# Nanobody variants against a glyoxalase-like domain-containing protein

Target, a glyoxalase-like domain-containing protein: MRISGHKVRVREADVALRWTWLVVDSVAPVPLARFWADVFGVEPEQDDDGDWTVAVPDSSVQLLFTAVPESKTLKNRLHLDLSPSSPEEQAAEVERLIGLGATRADVGQTGEESWVVLADPSGNEFCVLSGRD

Starting nanobody, numbered sequentially along the chain: EVQLVESGGGLVQPGGSLRLSCAASGFTFGERKMSWVRQAPGKGLEWIGRIDKFGTTWYNPSLESLVTISRDNSKNTLYLQMNSLRAEDTATYYCARTSGGDVDELSMIDYWGQGTTVTVSS

Backbone model:
Amino acid sequence: MRISGHKVRVREADVALRWTWLVVDSVAPVPLARFWADVFGVEPEQDDDGDWTVAVPDSSVQLLFTAVPESKTLKNRLHLDLSPSSPEEQAAEVERLIGLGATRADVGQTGEESWVVLADPSGNEFCVLSGRD
Amino acid sequence: EVQLVESGGGLVQPGGSLRLSCAASGFTFGERKMSWVRQAPGKGLEWIGRIDKFGTTWYNPSLESLVTISRDNSKNTLYLQMNSLRAEDTATYYCARTSGGDVDELSMIDYWGQGTTVTVSS
């Protein structure tokens, strides 16, 4: 985008792509969508094709859950990092997520890190950060 | 109006191969899940498999080694490749549009084609 009479270029006006979905494959996508809906405190929505989506708060991006026949066998190369509202809430949020069906995951961390690594019910690794960022 | 028109059926010898086509119109084909279903004479409906908009396929485990589902979204066409055909594969084969998350039930089919008949016989 270019402003008339000026040489200033607005960076956002040059981007033709928009991030719409983060697609999450699972052998059991419906209960996985419920897990992530509960993580974010939202209700999942079903699209016209019958797939479930979960809105990400404060973002236009949605998680889209799709069925695949193959189980996960390797550590994901992409993962979500979730921040609690404050450092004092990290431990309680980790316990809440475990109560929803997350498990602790070992991806090589030593235990000295400020973040906690969890896996969702389909085994996708994600982190709960310290809340100091 | 949604239309699904199958073609490519006919007589084939045991051990032979056949590719069925389904021409789709009246909806945005590339954004919808599609399925193949068959019905042998005097038998119930048997789900063969489905393919989603990303190309991910799910197959009836009993047929997985015999069939391949594919799609060409630029031609609005769904395909079923069948190999090593046997007499028990004689059936009417239906193209179907489906919806549903992680269920592969016939009740999730909202539109059916007219069917194309495959006869496997010497």

All structures and binding outcomes here are computed, and none has been measured.

## Trial 1: G101A

In silico, the G101A variant's affinity improves over the starting design, and it becomes the reference. This CDR3 position keeps its backbone hydrogen bond with target G50, while binder K53 loses a salt bridge to target D51. The contacts do not explain the gain, although alanine may help by restricting the loop's flexibility.

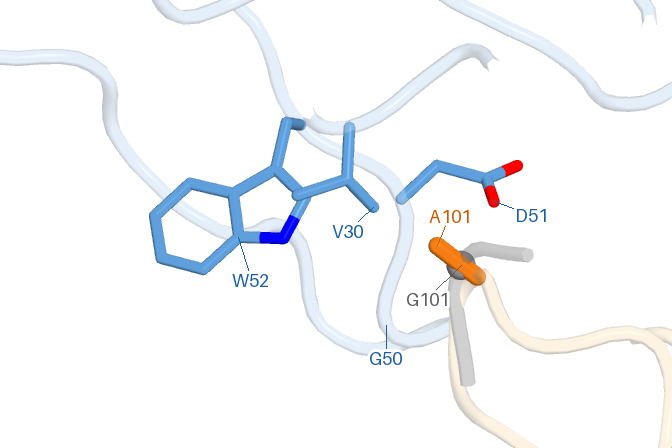
G101A, with the old side chain in gray, the new one in orange and target V30, G50, D51 and W52 in blue. Dashes in these pictures mark polar contacts in a single prediction; the discussion ignores those that don't recur across predictions.

## Trial 2: E31R/T56R/W58Y/T98M

Engineered into the reference, E31R/T56R/W58Y/T98M is predicted to tighten binding, and the set is carried forward. In CDR2, position 56 trades contact with target V68 for a salt bridge to target D25, while Y58 keeps target V68 and P69 but loses A67. Binder positions 31 and 98 remain peripheral.

Elsewhere, binder R50 gains a hydrogen bond to the backbone of target A67, and binder K53 gains salt bridges to target D49 and D51. Binder F54, S99 and A101 lose interactions with target T66, D49 and G50, respectively. Added positive charge plausibly suits this acidic surface, but no single replacement can be credited.

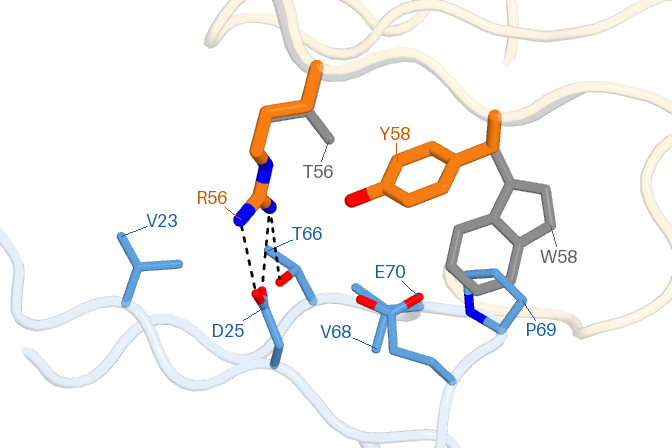
W58Y and T56R near target D25, V68 and P69, with the old binder laid onto the new pose.

## Trial 3: F54E

Predicted affinity for F54E shows a large decline, and the reference stands. In the reference, F54 of CDR2 rests against target W21, V23 and L64, a hydrophobic patch on the strands. The variant cannot be placed reliably, so its contacts are unknown. Burying a carboxylate in place of an aromatic ring is probably costly here.

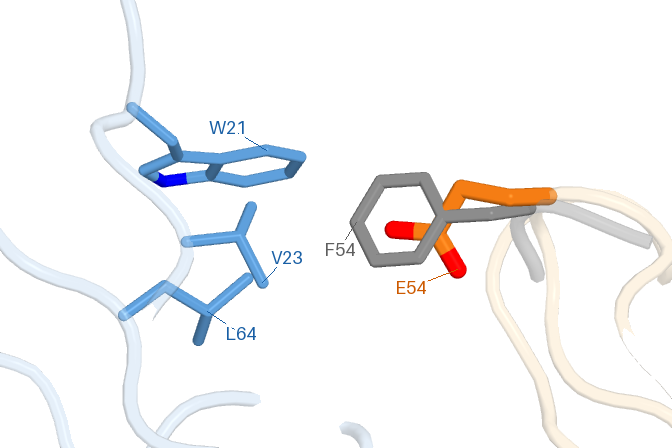
F54E laid onto the earlier design's pose, with target W21, V23 and L64.

## Trial 4: Y58W

The Y58W variant's computed affinity improves, making it the new reference. The restored tryptophan keeps the packing against target V68 and P69 and adds a hydrogen bond to target E70. Indole appears to suit this loop by combining a broad face with an NH donor. The result also suggests that the gain in trial 2 comes from among the other replacements.

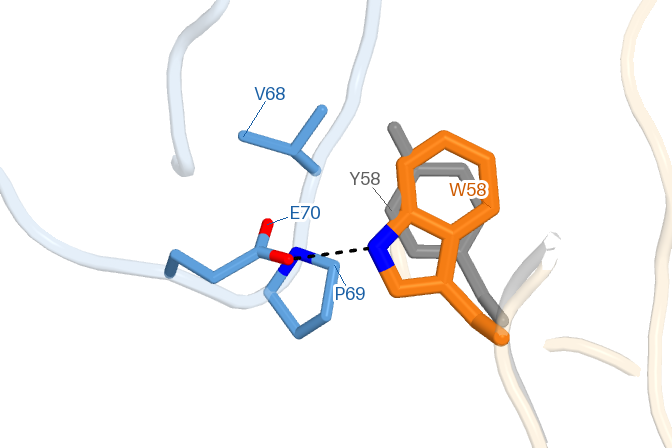
Y58W beside target V68, P69 and E70.

## Trial 5: R31E

Introduced into the reference, R31E is predicted to leave binding about the same, and R31 is retained. Either residue at this CDR1 position only grazes target D49. Tolerance of a charge reversal suggests that charge matters little at this edge of the interface, even with acidic target residues nearby.

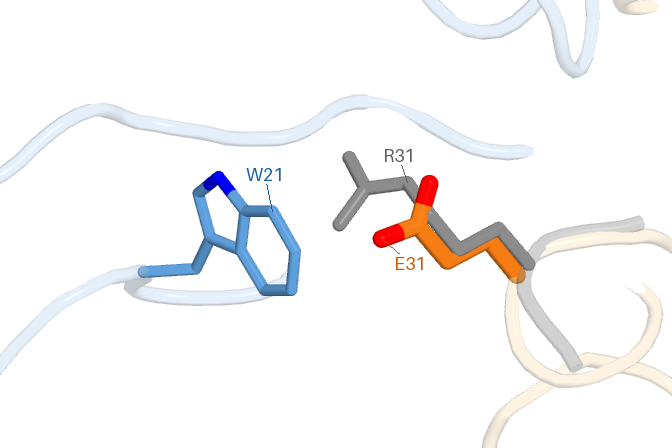
R31E, shown with target W21.

## Trial 6: S99H

For S99H, the affinity prediction is an improvement, and the variant becomes the reference. Serine at this CDR3 position makes only glancing contact with target D48, D49 and G50, whereas histidine sits against D49 and G50. The larger ring probably fills space beside the acidic loop that serine leaves open.

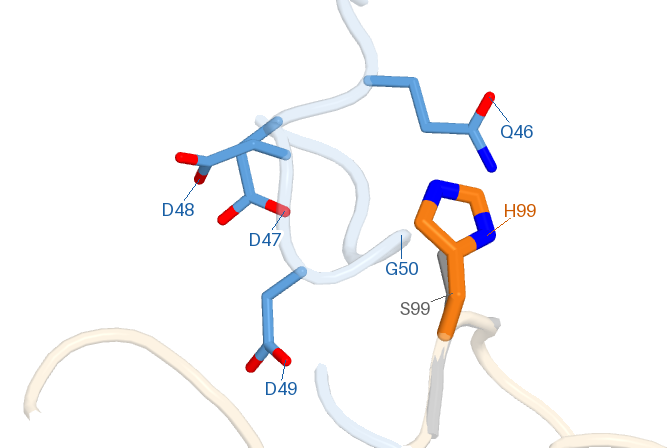
S99H alongside target Q46, D47, D48, D49 and G50.

## Trial 7: R32K/R50I/R56L/A101G

In silico, the affinity of R32K/R50I/R56L/A101G falls far below that of the reference, which is kept. Before the change, binder R32 engages target D48 and D49, binder R50 bonds to the backbone of target A67, and binder R56 pairs with target D25. Binder A101 makes only light contacts. No dependable pose emerges for the variant. Losing the polar CDR2 interactions is a plausible cause, but the replacements cannot be separated.

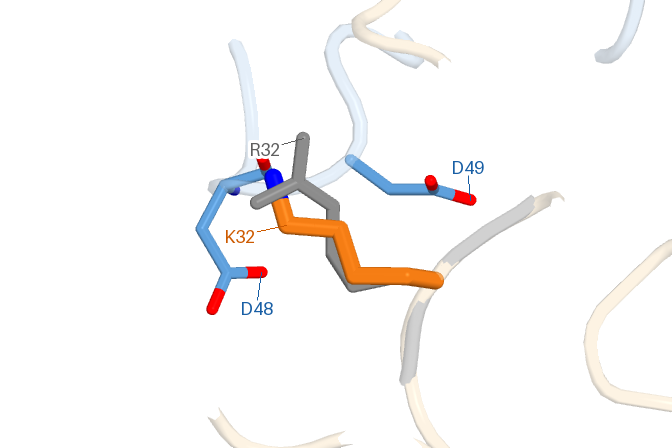
R32K with target D48 and D49, the variant laid onto the earlier design's pose.

## Trial 8: R50Y

Built into the reference, R50Y is expected to loosen binding sharply and is not adopted. Arginine at this CDR2 position donates a hydrogen bond to the backbone of target A67, while tyrosine only brushes that residue. The rigid ring probably cannot position a donor where the long, flexible arginine does.

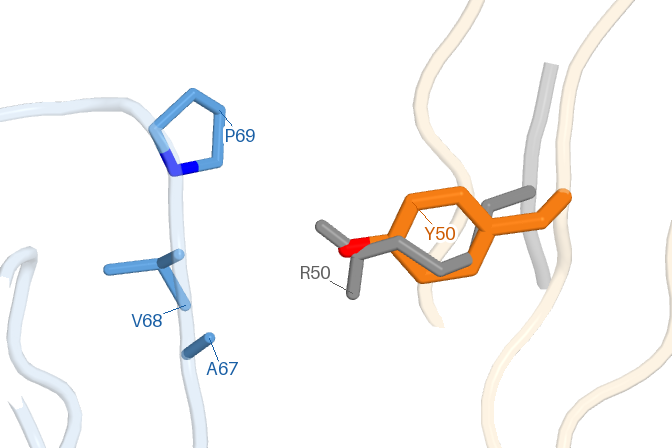
R50Y next to target A67, V68 and P69.

## Trial 9: R32Y

Modelled affinity for R32Y shows no clear departure from the reference, which keeps R32. Tyrosine preserves this CDR1 position's packing against target D48 and D49, but loses the hydrogen bond to the D48 backbone and the salt bridge to D49. Binder R31 gains contact with target D48, and binder K53 loses its salt bridge to target D47. Packing may matter more than charge at position 32, or R31 may compensate.

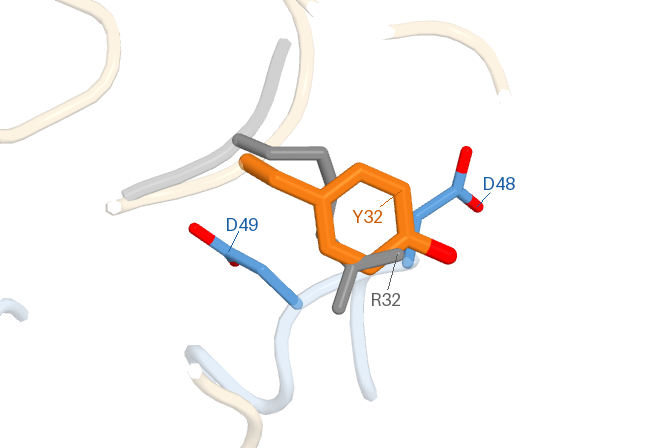
R32Y beside target D48 and D49.

## Trial 10: K33H

The K33H variant's computed affinity declines steeply, leaving the reference unchanged. K33 of CDR1 forms salt bridges with target D49 and D51, and also holds D49 through packing and hydrogen bonds involving the backbone. Histidine contacts and hydrogen-bonds to D51 alone. Binder R32 also loses its packing against target D48, and binder K53 its salt bridge to target D47. A shorter, largely neutral side chain appears unable to anchor the acidic loop.

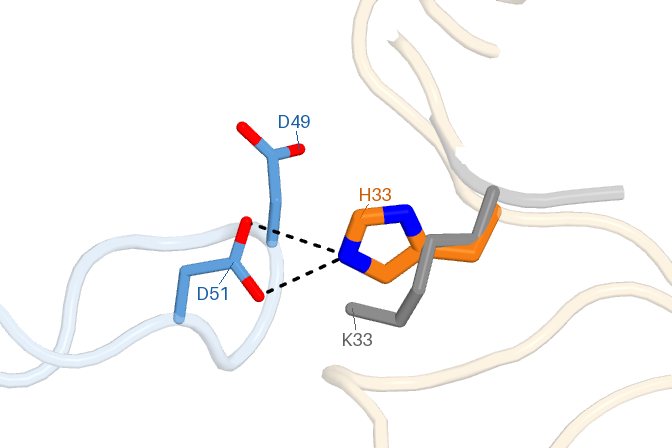
K33H with target D49 and D51.

## Trial 11: K33N

Placed in the reference, K33N is predicted to weaken binding greatly and is set aside. The variant has no reliable pose to compare with the lysine's network at target D49 and D51. Asparagine can form hydrogen bonds but lacks lysine's reach and charge, so polarity alone seems insufficient, as with histidine.

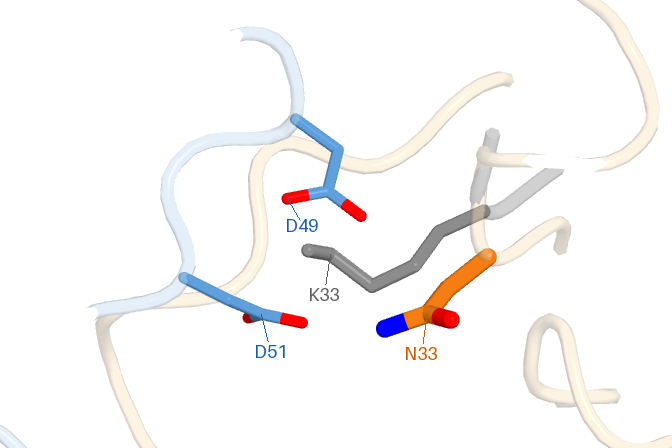
K33N with target D49 and D51.

## Trial 12: R32K/K33R/R50N/V103I

The affinity prediction for R32K/K33R/R50N/V103I is a large decline, and the reference stays. Binder K32 remains on target D48 and D49 without a salt bridge. Binder R33 gives up target D49 and D51 and bonds to the backbone of target A67, while binder N50 has no stable contact. In CDR3, I103 extends the packing from target V68 to A67 and P69.

Binder K53 gains contact with target D49, but binder H99 loses its packing there and G100 its backbone hydrogen bond. Keeping a positive charge at position 33 thus does not guarantee the same contacts, although the decline cannot be assigned to one replacement.

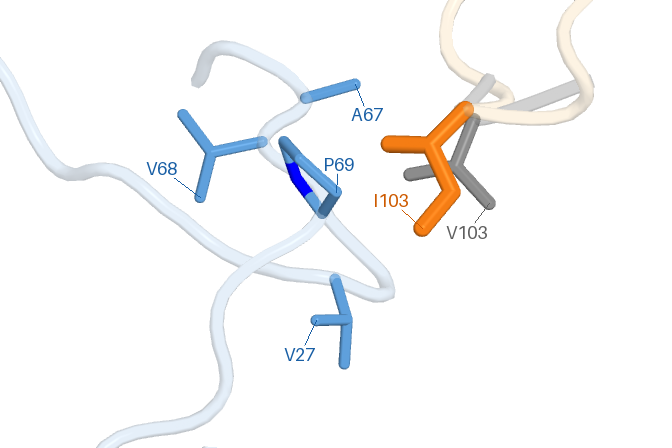
V103I near target V27, A67, V68 and P69.

## Trial 13: R31S/W58Y/H99S/M108G

In silico, the affinity of R31S/W58Y/H99S/M108G declines, and the reference is retained. Binder Y58 lacks the hydrogen bond to target E70, and binder S99 loses close contact with target D49 and G50. Binder position 108 has no steady contact before or after. New hydrogen bonds link binder S31, R56 and A101 to target D48, T66 and G50, respectively, without rescuing the variant. The result is consistent with undoing the gains of trials 4 and 6.

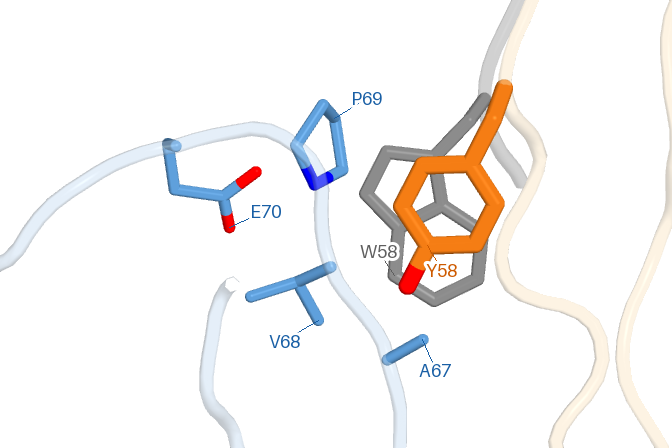
W58Y beside target A67, V68, P69 and E70.

## Trial 14: R32Y/K53H/W58Y/H99Y

Engineered into the reference, R32Y/K53H/W58Y/H99Y greatly loosens predicted binding and is not carried forward. The variant's placement is uncertain. In the reference, K53 of CDR2 lies against target W21 and forms salt bridges with target D47, D49 and D51, a role that histidine is unlikely to fill. R32Y alone is tolerated, tyrosine at 58 is less favorable than tryptophan, and H99Y alters a contact with target D49 and G50. K53H is a reasonable suspect, but it is not tested alone.

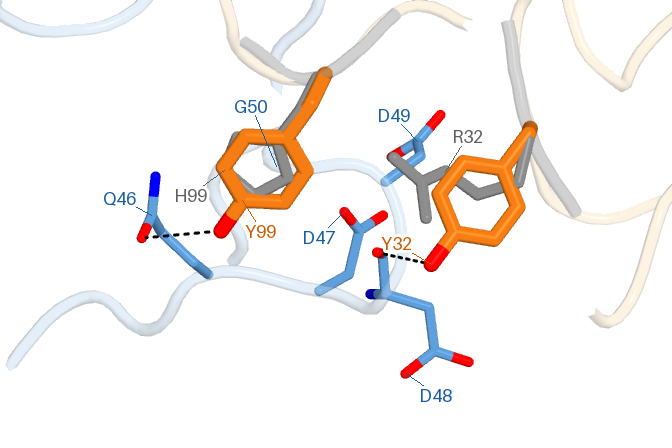
H99Y and R32Y with target Q46, D47, D48, D49 and G50.

## Trial 15: K33Y

Computed affinity for K33Y shows a steep drop, so the reference keeps K33. Modelling yields no trustworthy arrangement of the complex. Tyrosine is long but bulky and uncharged, and cannot reproduce the salt bridges to target D49 and D51. Together with K33H and K33N, this points to a need for a slender, positively charged side chain.

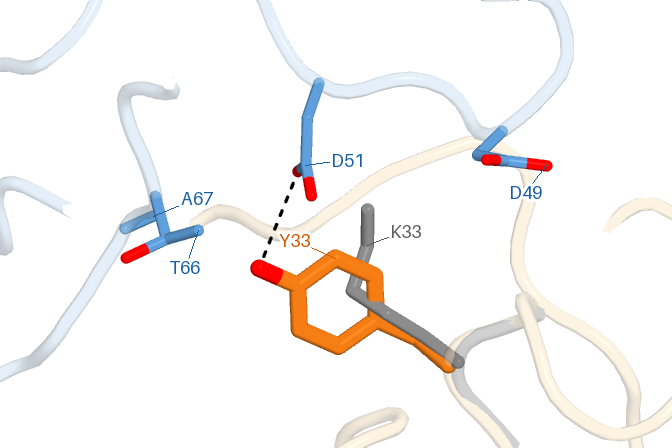
K33Y with target D49, D51, T66 and A67.

## Trial 16: R56G/W58Y/H99S/D102F

The modelled affinity of R56G/W58Y/H99S/D102F falls far below that of the reference, which stands. The set removes the side chain that pairs with target D25 and reverses the favorable replacements at binder positions 58 and 99. It also puts a large hydrophobic group at CDR3 position 102, where aspartate only skims target A67. The variant has no reliable pose, and each replacement's share of the loss is unresolved.

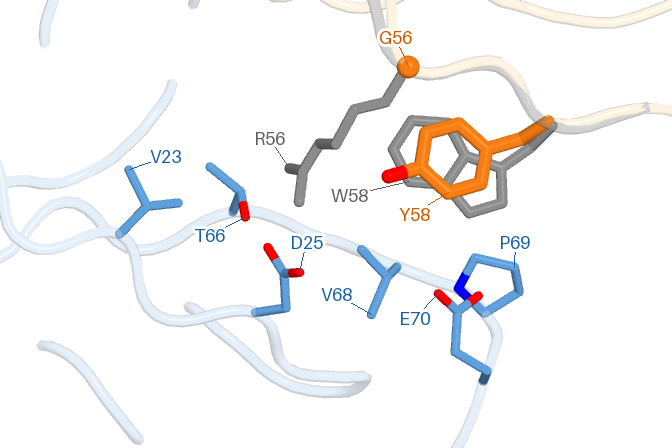
W58Y and R56G laid onto the earlier design's pose, near target D25, V68, P69 and E70.

## Trial 17: R31H/M98R/H99I/G100Q

Introduced together, R31H/M98R/H99I/G100Q is predicted to loosen binding severely, and the reference is unchanged. Binder positions 31 and 98 stay marginal. Binder I99 exchanges histidine's packing against target D49 and G50 for a backbone hydrogen bond with G50, and binder Q100 loses glycine's backbone hydrogen bond with target D49. Glycine may permit a close approach that glutamine obstructs, although this trial does not isolate that effect.

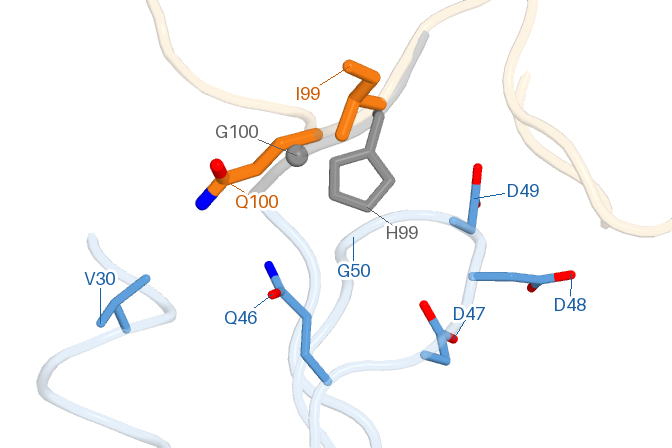
H99I and G100Q with target V30, Q46, D47, D48, D49 and G50.

## Final design and interface requirements

The best design overall is the reference established in trial 6: EVQLVESGGGLVQPGGSLRLSCAASGFTFGRRKMSWVRQAPGKGLEWIGRIDKFGRTWYNPSLESLVTISRDNSKNTLYLQMNSLRAEDTATYYCARMHGADVDELSMIDYWGQGTTVTVSS

It carries E31R/T56R/T98M/S99H/G101A relative to the start, with position 58 back at tryptophan. Its predicted binding is far better than that of the starting design, and its interface is modelled with confidence.

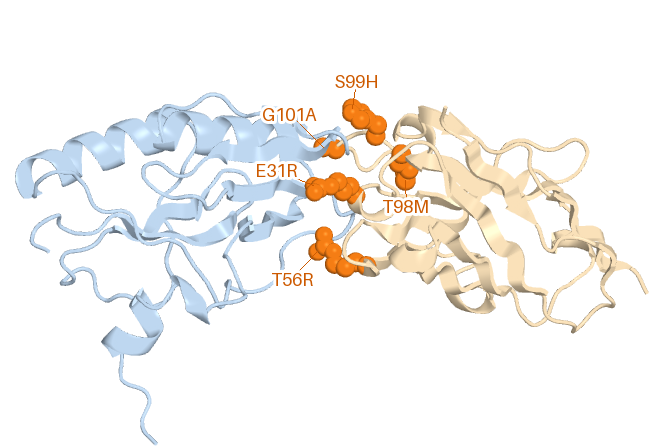
The final complex, with the target in pale blue, the binder in pale orange and side chains that differ from the start as orange spheres.

The predictions favor a binder that meets the target's acidic stretch, D47 to D51, with precisely placed positive charge. Lysine at binder position 33 has the strongest support, and binder K53 adds salt bridges to the same stretch. Binder H99 supplies a ring against the loop and G100 a backbone hydrogen bond, while alanine is preferred to glycine at 101. Binder position 32 accepts arginine or tyrosine, and position 31 tolerates either charge.

In CDR2, the predictions favor R50 as a donor to the backbone of target A67, a hydrophobic F54 against target W21, V23 and L64, and W58 along target V68, P69 and E70. Binder R56 complements target D25, although its evidence, like that for K53 and G100, comes only from contacts and combined replacements.

The changes most clearly disfavored in the binder are histidine, asparagine or tyrosine at 33, tyrosine at 50 and glutamate at 54. Tyrosine at 58 and serine at 99 carry smaller predicted costs.